The target was a GNAT family acetyltransferase from Pseudomonadota. Enzymes of this family typically transfer an acetyl group from acetyl-CoA to a substrate.

Target sequence: MMQPAAITLRKARRIDAQTVFDLRNRAILHGCRHDYTAEQLQLWTSGTLSETFENTVTHHFHLAESAGRIVATGMINFHTGMIDAVFVDPEAMGQGVGKRMMQHLEMLARAAGLVEIRLDASLNAAPFYRSLGFSGDEVSLYYSPRGFSLACIPMVKFIG

The site on the target brought together the strand from M82 to F87, another from L119 to S122, and two strands joined by a turn at P145 and R146. Nearby helices contributed W44, T52, F53 and Y129.

The starting design was an 87-residue minibinder: MKFLKLFSEEEKKLIYDVFWKFFKNNPDPADLSEKEFDKGLEERRDEILELIKKYKGIEFSEEEEEKLYEAVVKLIKYYWERAWWNN

The predicted pose of the binder on its target:
């Protein structure tokens, strides 16, 4: 059995932004397809790479790489403890990349002195976060400033 | 995120509807400069406050209104900053 390539974590750079944008859209269209309508998926993945997305990636994203490819992202707001933008390339699923990213973000949160971390899980991803020790079962809404809303499950993990 | 606990789900929806009415005339609200964003919120201050006061059913002093407005601004900025949410 062939060993998987090592997973390395790094901060994103502006030159990564188009790759990350395309990966985001693939992850949504693949991973969320059974829990959201086609219209919701279309709205969620609409548009093209914007300067605002490039800036967000450059300043806030952490990336996981395997075999020279970007295979996952994640970000955390250290003022609120909120985790956002966690997604895994569908082609890299089943290799523990999502778990590795979450372990990295948790390490950063602990280093920053946070005693809890929070996220709003997509419906399809809630079991994954639950397996990592996050708690939450109540359905709520993510409100997009782009004019739509999506069901989510707010979750919390105490790390202090 | 104590400010999230200040608002019921119904209140969050009302604040979102006001925010959306402001932003639906922009192709990408995440591309608003901080100056444009702050101006848009200031222009809608009274509407935002009236909606929240209606649902809470109480009267506020000027100091309480300012604190309520600050909390509403934090909530709107929270949603604005998360335009690219995907977990």
């Amino acid at each position: 059995m062939m060993q998987p390539a090592a997973i390395t974590l790094r901060k994103a750079r502006r030159i990564d932004a188009q790759t990350v944008f395309d990966l985001r859209n693939r992850a949504i269209l693949h991973g969320c397809r059974h829990d959201y309508t086609a219209e919701q998926l279309q709205l969620w993945t609409s548009g093209t790479l914007s300067e605002t997305f490039e800036n967000t990636v450059t300043h806030h994203f952490h990336l996981a790489e395997s075999a020279g490819r970007i295979v996952a992202t994640g970000m955390i707001n250290f003022h609120t403890g909120m985790i956002d933008a966690v997604f895994v390339d569908p082609e890299a699923m089943g290799q523990g990349v999502g778990k590795r990213m979450m372990q990295h973000l948790e390490m950063l949160a602990r280093a920053a002195g946070l005693v809890e971390i929070r996220l709003d899980a997509s419906l399809n991803a809630a079991p994954f976060y639950r397996s990592l020790g996050f708690s939450g079962d109540e359905v709520s809404l993510y409100y997009s400033p782009r004019g739509f809303s999506l069901a989510c499950i707010p979750m919390v993990k105490f790390i202090g | 995120m104590k400010f999230l606990k200040l608002f019921s789900e119904e209140e969050k929806k009302l604040i979102y509807d006001v925010f959306w009415k402001f932003f639906k005339n922009n192709p990408d609200p995440a591309d608003l400069s901080e100056k444009e964003f702050d101006k848009g919120l200031e222009e809608r201050r009274d509407e935002i406050l009236e909606l929240i006061k209606k649902y809470k059913g109480i009267e506020f002093s000027e100091e309480e209104e300012e604190k309520l407005y600050e909390a509403v601004v934090k909530l709107i900025k929270y949603y604005w900053e998360r335009a690219w949410w995907n977990n």

Its second helix lay along the target's turn, while its tail, W84 to N87, reached toward the first two strands. Each mutant was made from the running best and compared with it. No affinity was measured for any of them, and every structure and outcome was a computed prediction.

## Mutant 1: W85Y

We begin in the tail with W85Y, which was inferior by the score. The tryptophan had rested against target W44, D120, S122, Y142, L150 and C152, and hydrogen-bonded to the backbone of D120. The mutant could not be placed reliably, but tyrosine's smaller ring probably could not span the same pocket.

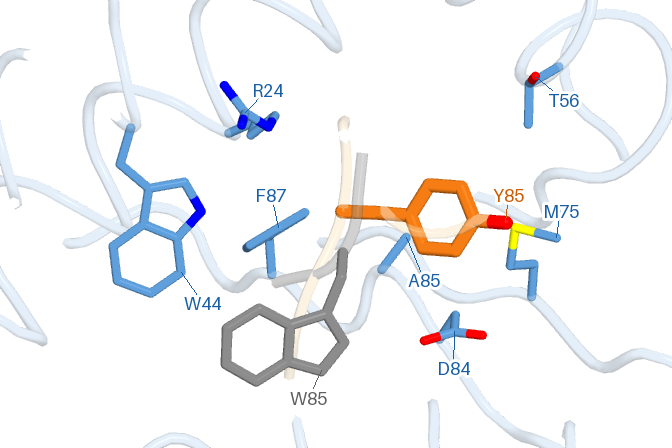
W85Y near target W44, D84 and F87, with the old side chain gray, the new one orange and target residues blue. In every panel, a dashed line is a polar contact in that particular model; only those that persist from model to model count as bonds in the text.

## Mutant 2: Y16R

Y16R, in the second helix, also scored as inferior. The tyrosine had lain against target Y143, S144 and G147, with hydrogen bonds to the backbone of S144 and F148. Arginine's position was uncertain; a flexible, charged chain may have been a poor substitute for a flat ring there.

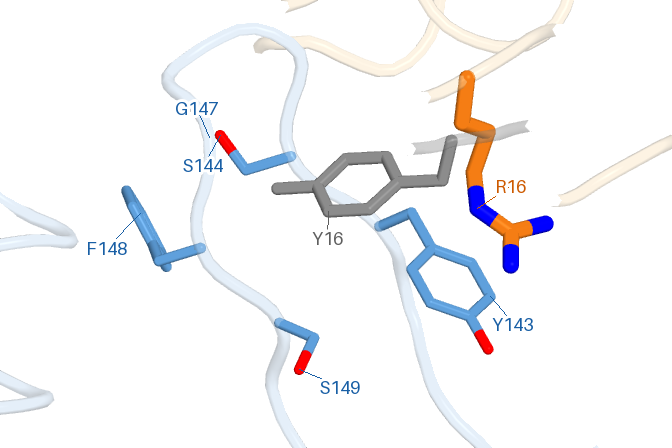
Y16R beside target Y143, S144, G147 and F148.

## Mutant 3: N86D

The tail change N86D was far inferior by the score. Asparagine had touched target I28, W44 and F87 while its backbone bonded to that of target V86. No dependable pose emerged, although burying a negative charge among those nonpolar groups would plausibly be costly.

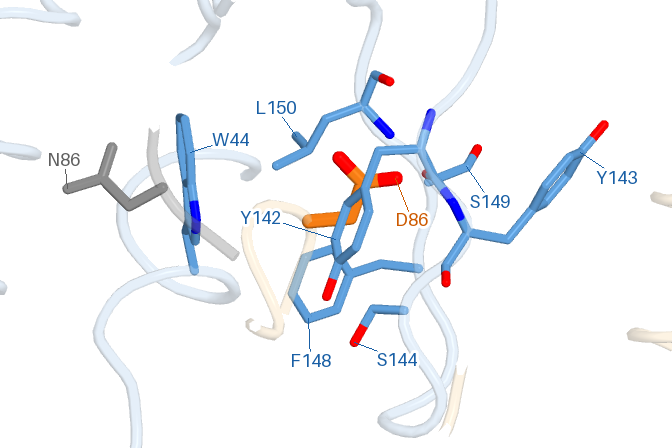
N86D laid onto the earlier design's pose, with target W44, Y142, Y143 and L150.

## Mutant 4: Y16W/R82I

Together, Y16W/R82I proved far inferior to the starting design. Besides replacing the tyrosine at the target's turn, the pair removed an arginine in the binder's fifth helix that had formed salt bridges with target D84 and D120. Isoleucine cannot make those bridges, but with two changes and no trustworthy pose, the blame could not be divided.

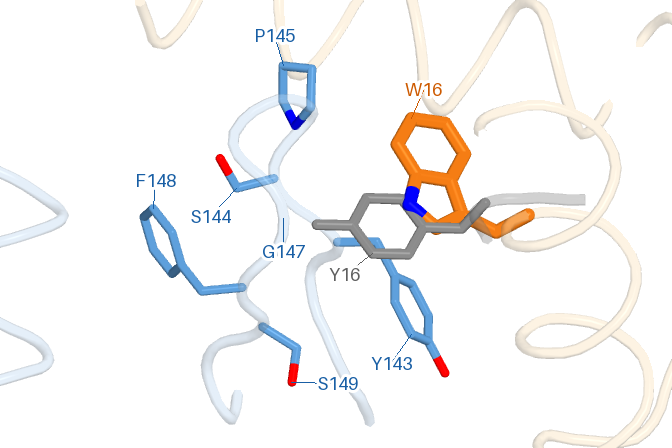
Y16W with target Y143, S144, P145 and G147.

## Mutant 5: N87F

At the binder's last residue, N87F gave an inferior score. The asparagine had hydrogen-bonded to the target backbone at I83, A85, V86 and D120. Phenylalanine's placement remained unresolved, but its bulk and lack of hydrogen-bonding groups likely suited this polar spot poorly.

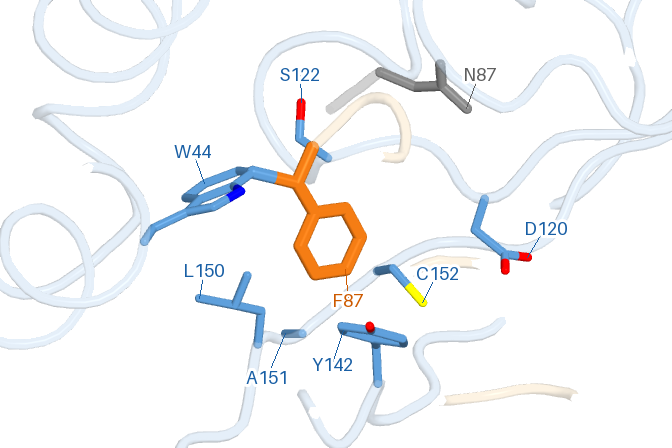
N87F with target W44, D120, S122 and Y142.

## Mutant 6: W84I

W84I came out far inferior, so the starting design remained the running best. This tail tryptophan had leaned on target F53. Perhaps a short, branched side chain could not replace that aromatic contact, though the mutant's pose was too uncertain to tell.

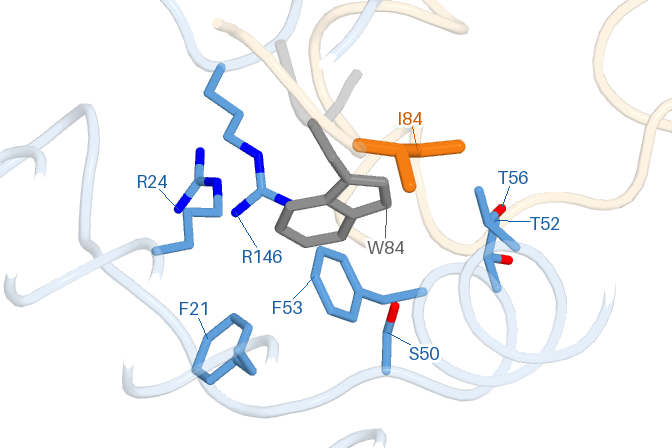
W84I near target F21, F53 and R146.

## Mutant 7: W20L

Back in the second helix, W20L was superior by the score and became the running best. Tryptophan had touched target R146 and G147, whereas leucine kept only G147. Elsewhere, binder M1 lost contact with target M82, and binder A83 lost its backbone hydrogen bond to target Y142. A smaller side chain may have sat more easily against the turn, but the contacts alone did not explain the gain.

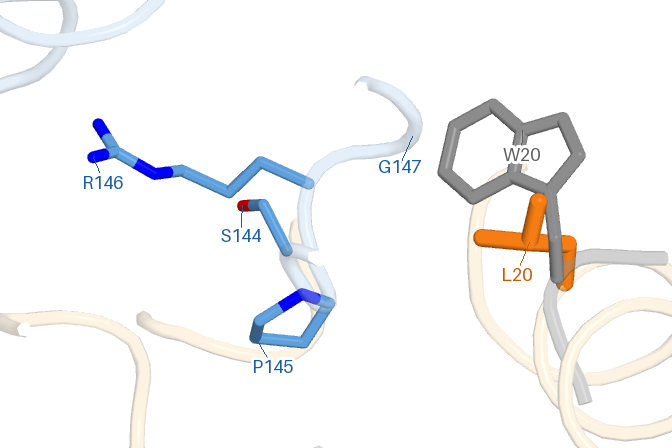
W20L beside target S144, P145, R146 and G147.

## Mutant 8: P29L/N86G

P29L/N86G was far superior by the score, and both changes were carried forward. In the binder's third helix, proline had only grazed target P145, and leucine found no lasting partner. In the tail, glycine gave up asparagine's contacts with target I28, W44 and F87, kept the backbone bond to target V86, and added one to target D84.

The second helix adjusted too: binder F19 and L20 met target Y143, and target S144 traded binder Y16 for F19. Having no side chain, glycine may have let the tail pair more closely with the target strand, but neither change was tested alone.

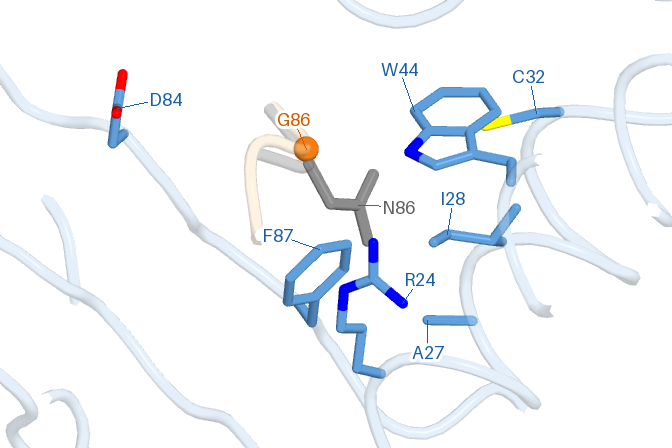
N86G among target I28, W44, D84 and F87.

## Mutant 9: N87G

N87G scored about level with the running best and was not kept. Asparagine's hydrogen bonds to target I83, D120 and Y129 gave way to bonds between glycine's backbone and target S122. Those may have compensated, suggesting that this position could spare its side chain more easily than accept phenylalanine.

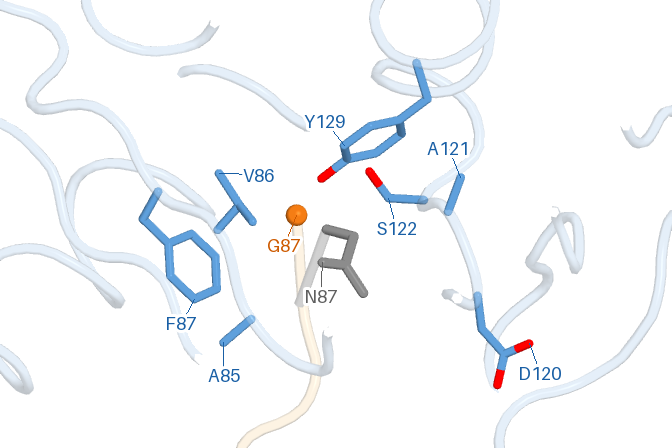
N87G near target D120, S122 and Y129.

## Mutant 10: F19L

With F19L, the score was superior, giving a new running best. Phenylalanine had contacted target Y143 and S144, while leucine touched only Y143. However, binder F23, one helical turn along, now reached both, and binder W84 met target R146. Trimming one side chain may have made room for its neighbour.

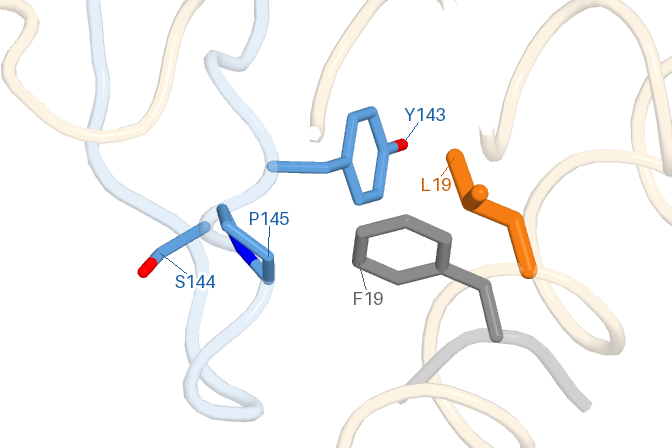
F19L beside target Y143, S144 and P145.

## Mutant 11: L32S

L32S left the score essentially unchanged and was set aside. This loop residue bonded to target T52 through its backbone both before and after, which probably explained the tolerance. Binder D31 gained a hydrogen bond to target S50, while binder F23 and W84 lost touch with target Y143 and R146, respectively.

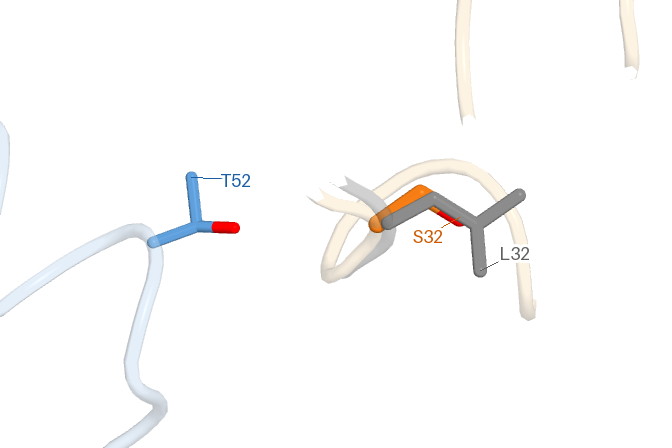
L32S next to target T52.

## Mutant 12: W85P

By the score, W85P was far inferior. Of the tryptophan's broad set of contacts, proline retained only target Y142, and the hydrogen bonds to target W44 and D120 disappeared. Binder A83 and W84 lost contacts as well. Proline likely both left the pocket unfilled and bent the tail, and as with tyrosine, a smaller ring did not stand in for the indole.

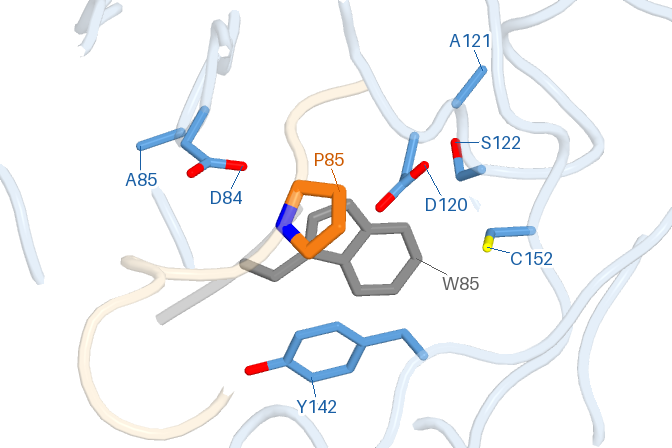
W85P among target D84, D120, S122, Y142 and C152.

## Mutant 13: L20W/G86N

L20W/G86N restored two starting residues and was inferior by the score. Tryptophan kept leucine's contacts with target Y143, G147 and F148 and added S149. Asparagine again touched target I28, W44 and F87, but the backbone bond to target D84 vanished, as did that from binder N87 to target S122. Extra side-chain contact thus brought no advantage. The lost backbone bonds may have mattered more, though the two changes were not separated.

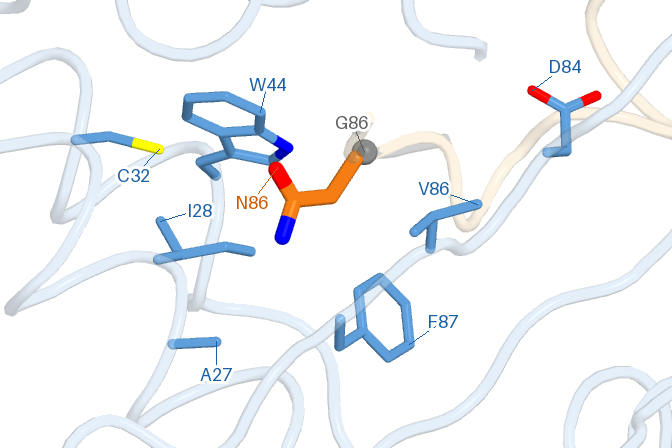
G86N with target I28, W44, D84, V86 and F87.

## Mutant 14: R82V

R82V ranked far inferior to the running best. Valine still touched target D84 and kept the backbone bond to target Y142, but lost the contact with target M82 and the salt bridges to target D84 and D120. Because this change came alone, it pointed to the value of a long, positive side chain beside that acidic pair, in line with the earlier mutant containing R82I.

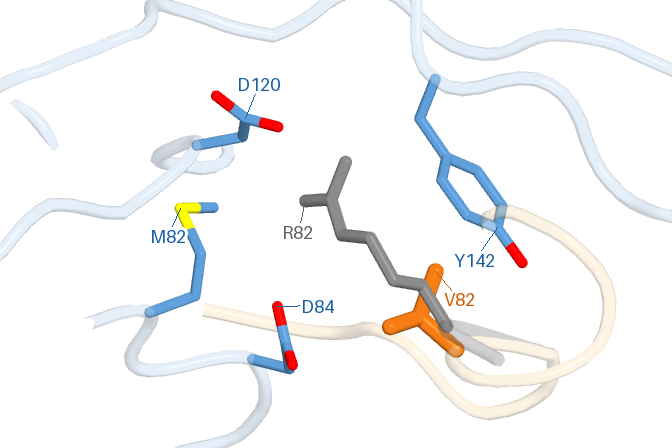
R82V near target M82, D84, D120 and Y142.

## Mutant 15: S33T

S33T made no real difference to the score and was not retained. The loop serine had just brushed target T52, and threonine held no consistent contact, as one might expect at the edge of an interface. Meanwhile, binder W84 exchanged target R146 for T56.

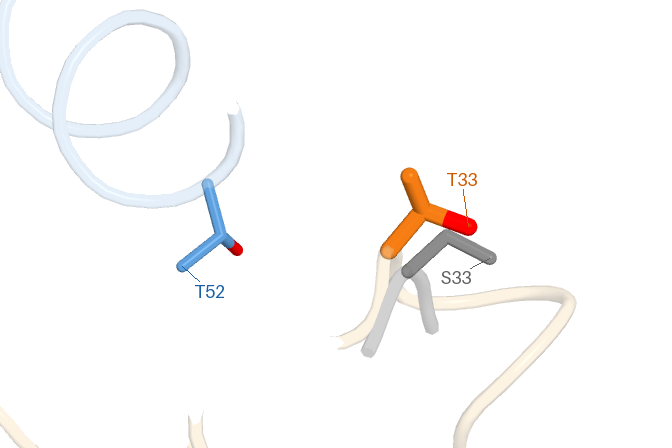
S33T near target T52.

## Mutant 16: N26R

Another loop change, N26R, was far inferior by the score. Asparagine had scarcely reached target P145, and arginine had no stable partner, so the local contacts explained little. Farther away, binder L19 and L20 both lost target Y143, and L20 also lost target F148, while binder M1 and K13 gained contacts. The change may have indirectly shifted how the second helix sat.

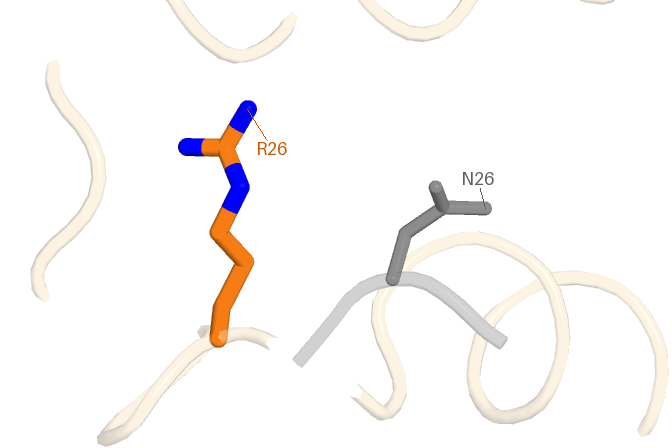
N26R with the old binder laid onto the new pose and no target residue close enough to draw.

## Mutant 17: L19N/L20M

The pair L19N/L20M received an inferior score. Methionine preserved leucine's contacts with target Y143, G147 and F148, but asparagine at binder position 19 hardly met target Y143. Binder N87 also lost a hydrogen bond to the backbone of target V86. Less nonpolar cover on the tyrosine ring was a plausible cause, although methionine could not be cleared.

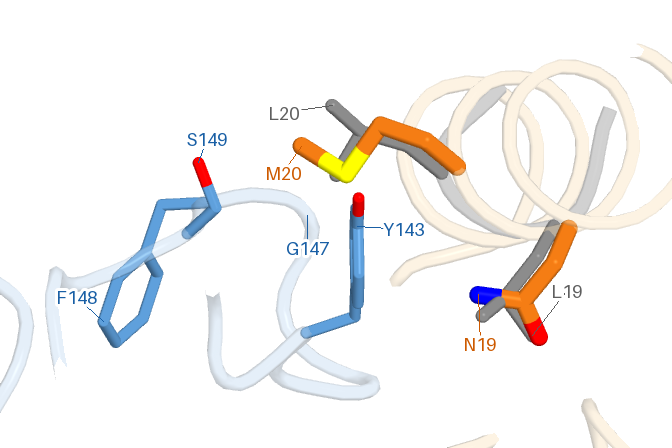
L19N/L20M beside target Y143, G147, F148 and S149.

## Mutant 18: A83M

A83M, just before the tail tryptophans, was on a par with the running best and was not adopted. Methionine, like alanine, touched target P145 and bonded through its backbone to target Y142, so its extra length apparently added little. Binder W84 again swapped target R146 for T56.

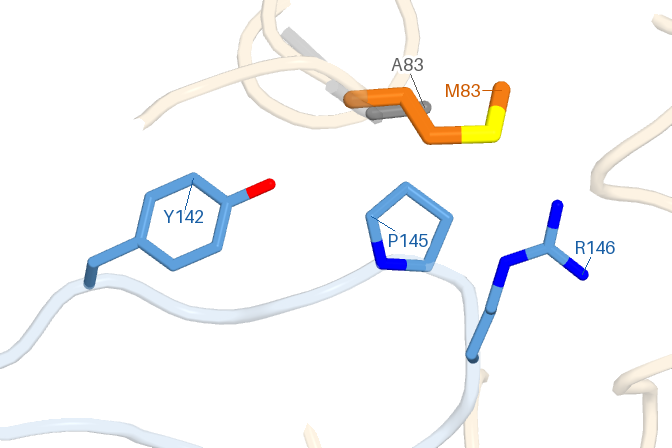
A83M near target Y142, P145 and R146.

## The overall best

The best design carried F19L/W20L/P29L/N86G. It was far superior to the start by the score, and its interface was predicted with confidence.

Final sequence: MKFLKLFSEEEKKLIYDVLLKFFKNNPDLADLSEKEFDKGLEERRDEILELIKKYKGIEFSEEEEEKLYEAVVKLIKYYWERAWWGN

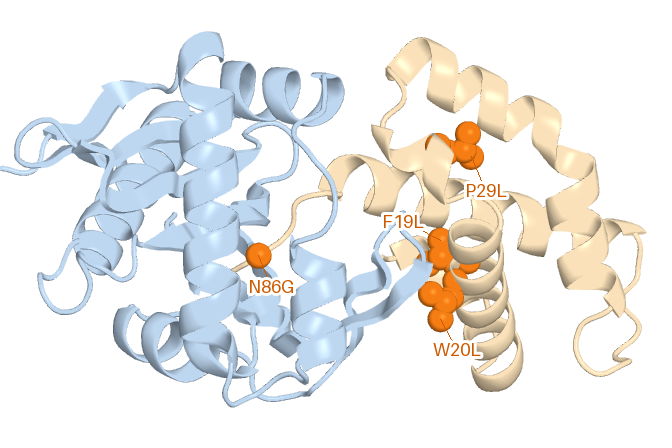
The final complex, with the target pale blue, the binder pale orange and side chains that differ from the start as orange spheres.

So what did this target want from a binder? The predictions favored a well-anchored C-terminal end: arginine at binder position 82 facing target D84 and D120, tryptophan at 84 against target F21 and F53, and tryptophan at 85 in the pocket lined by target W44, Y142 and L150. They favored glycine at 86, pairing with the target backbone, though it was only assessed alongside other changes. At 87, asparagine and glycine served about equally.

Along the binder's second helix, they favored keeping Y16 and using leucine over the original aromatics at 19 and 20, so that these residues and F23 together covered target Y143. Binder positions 32, 33 and 83 tolerated the changes tried.

The predictions argued against shrinking either tail tryptophan, removing the charge at 82, or placing an acid at 86 or a bulky ring at 87. They also disfavored arginine at 16 or 26, the latter a reminder that a residue with almost no target contact could still matter.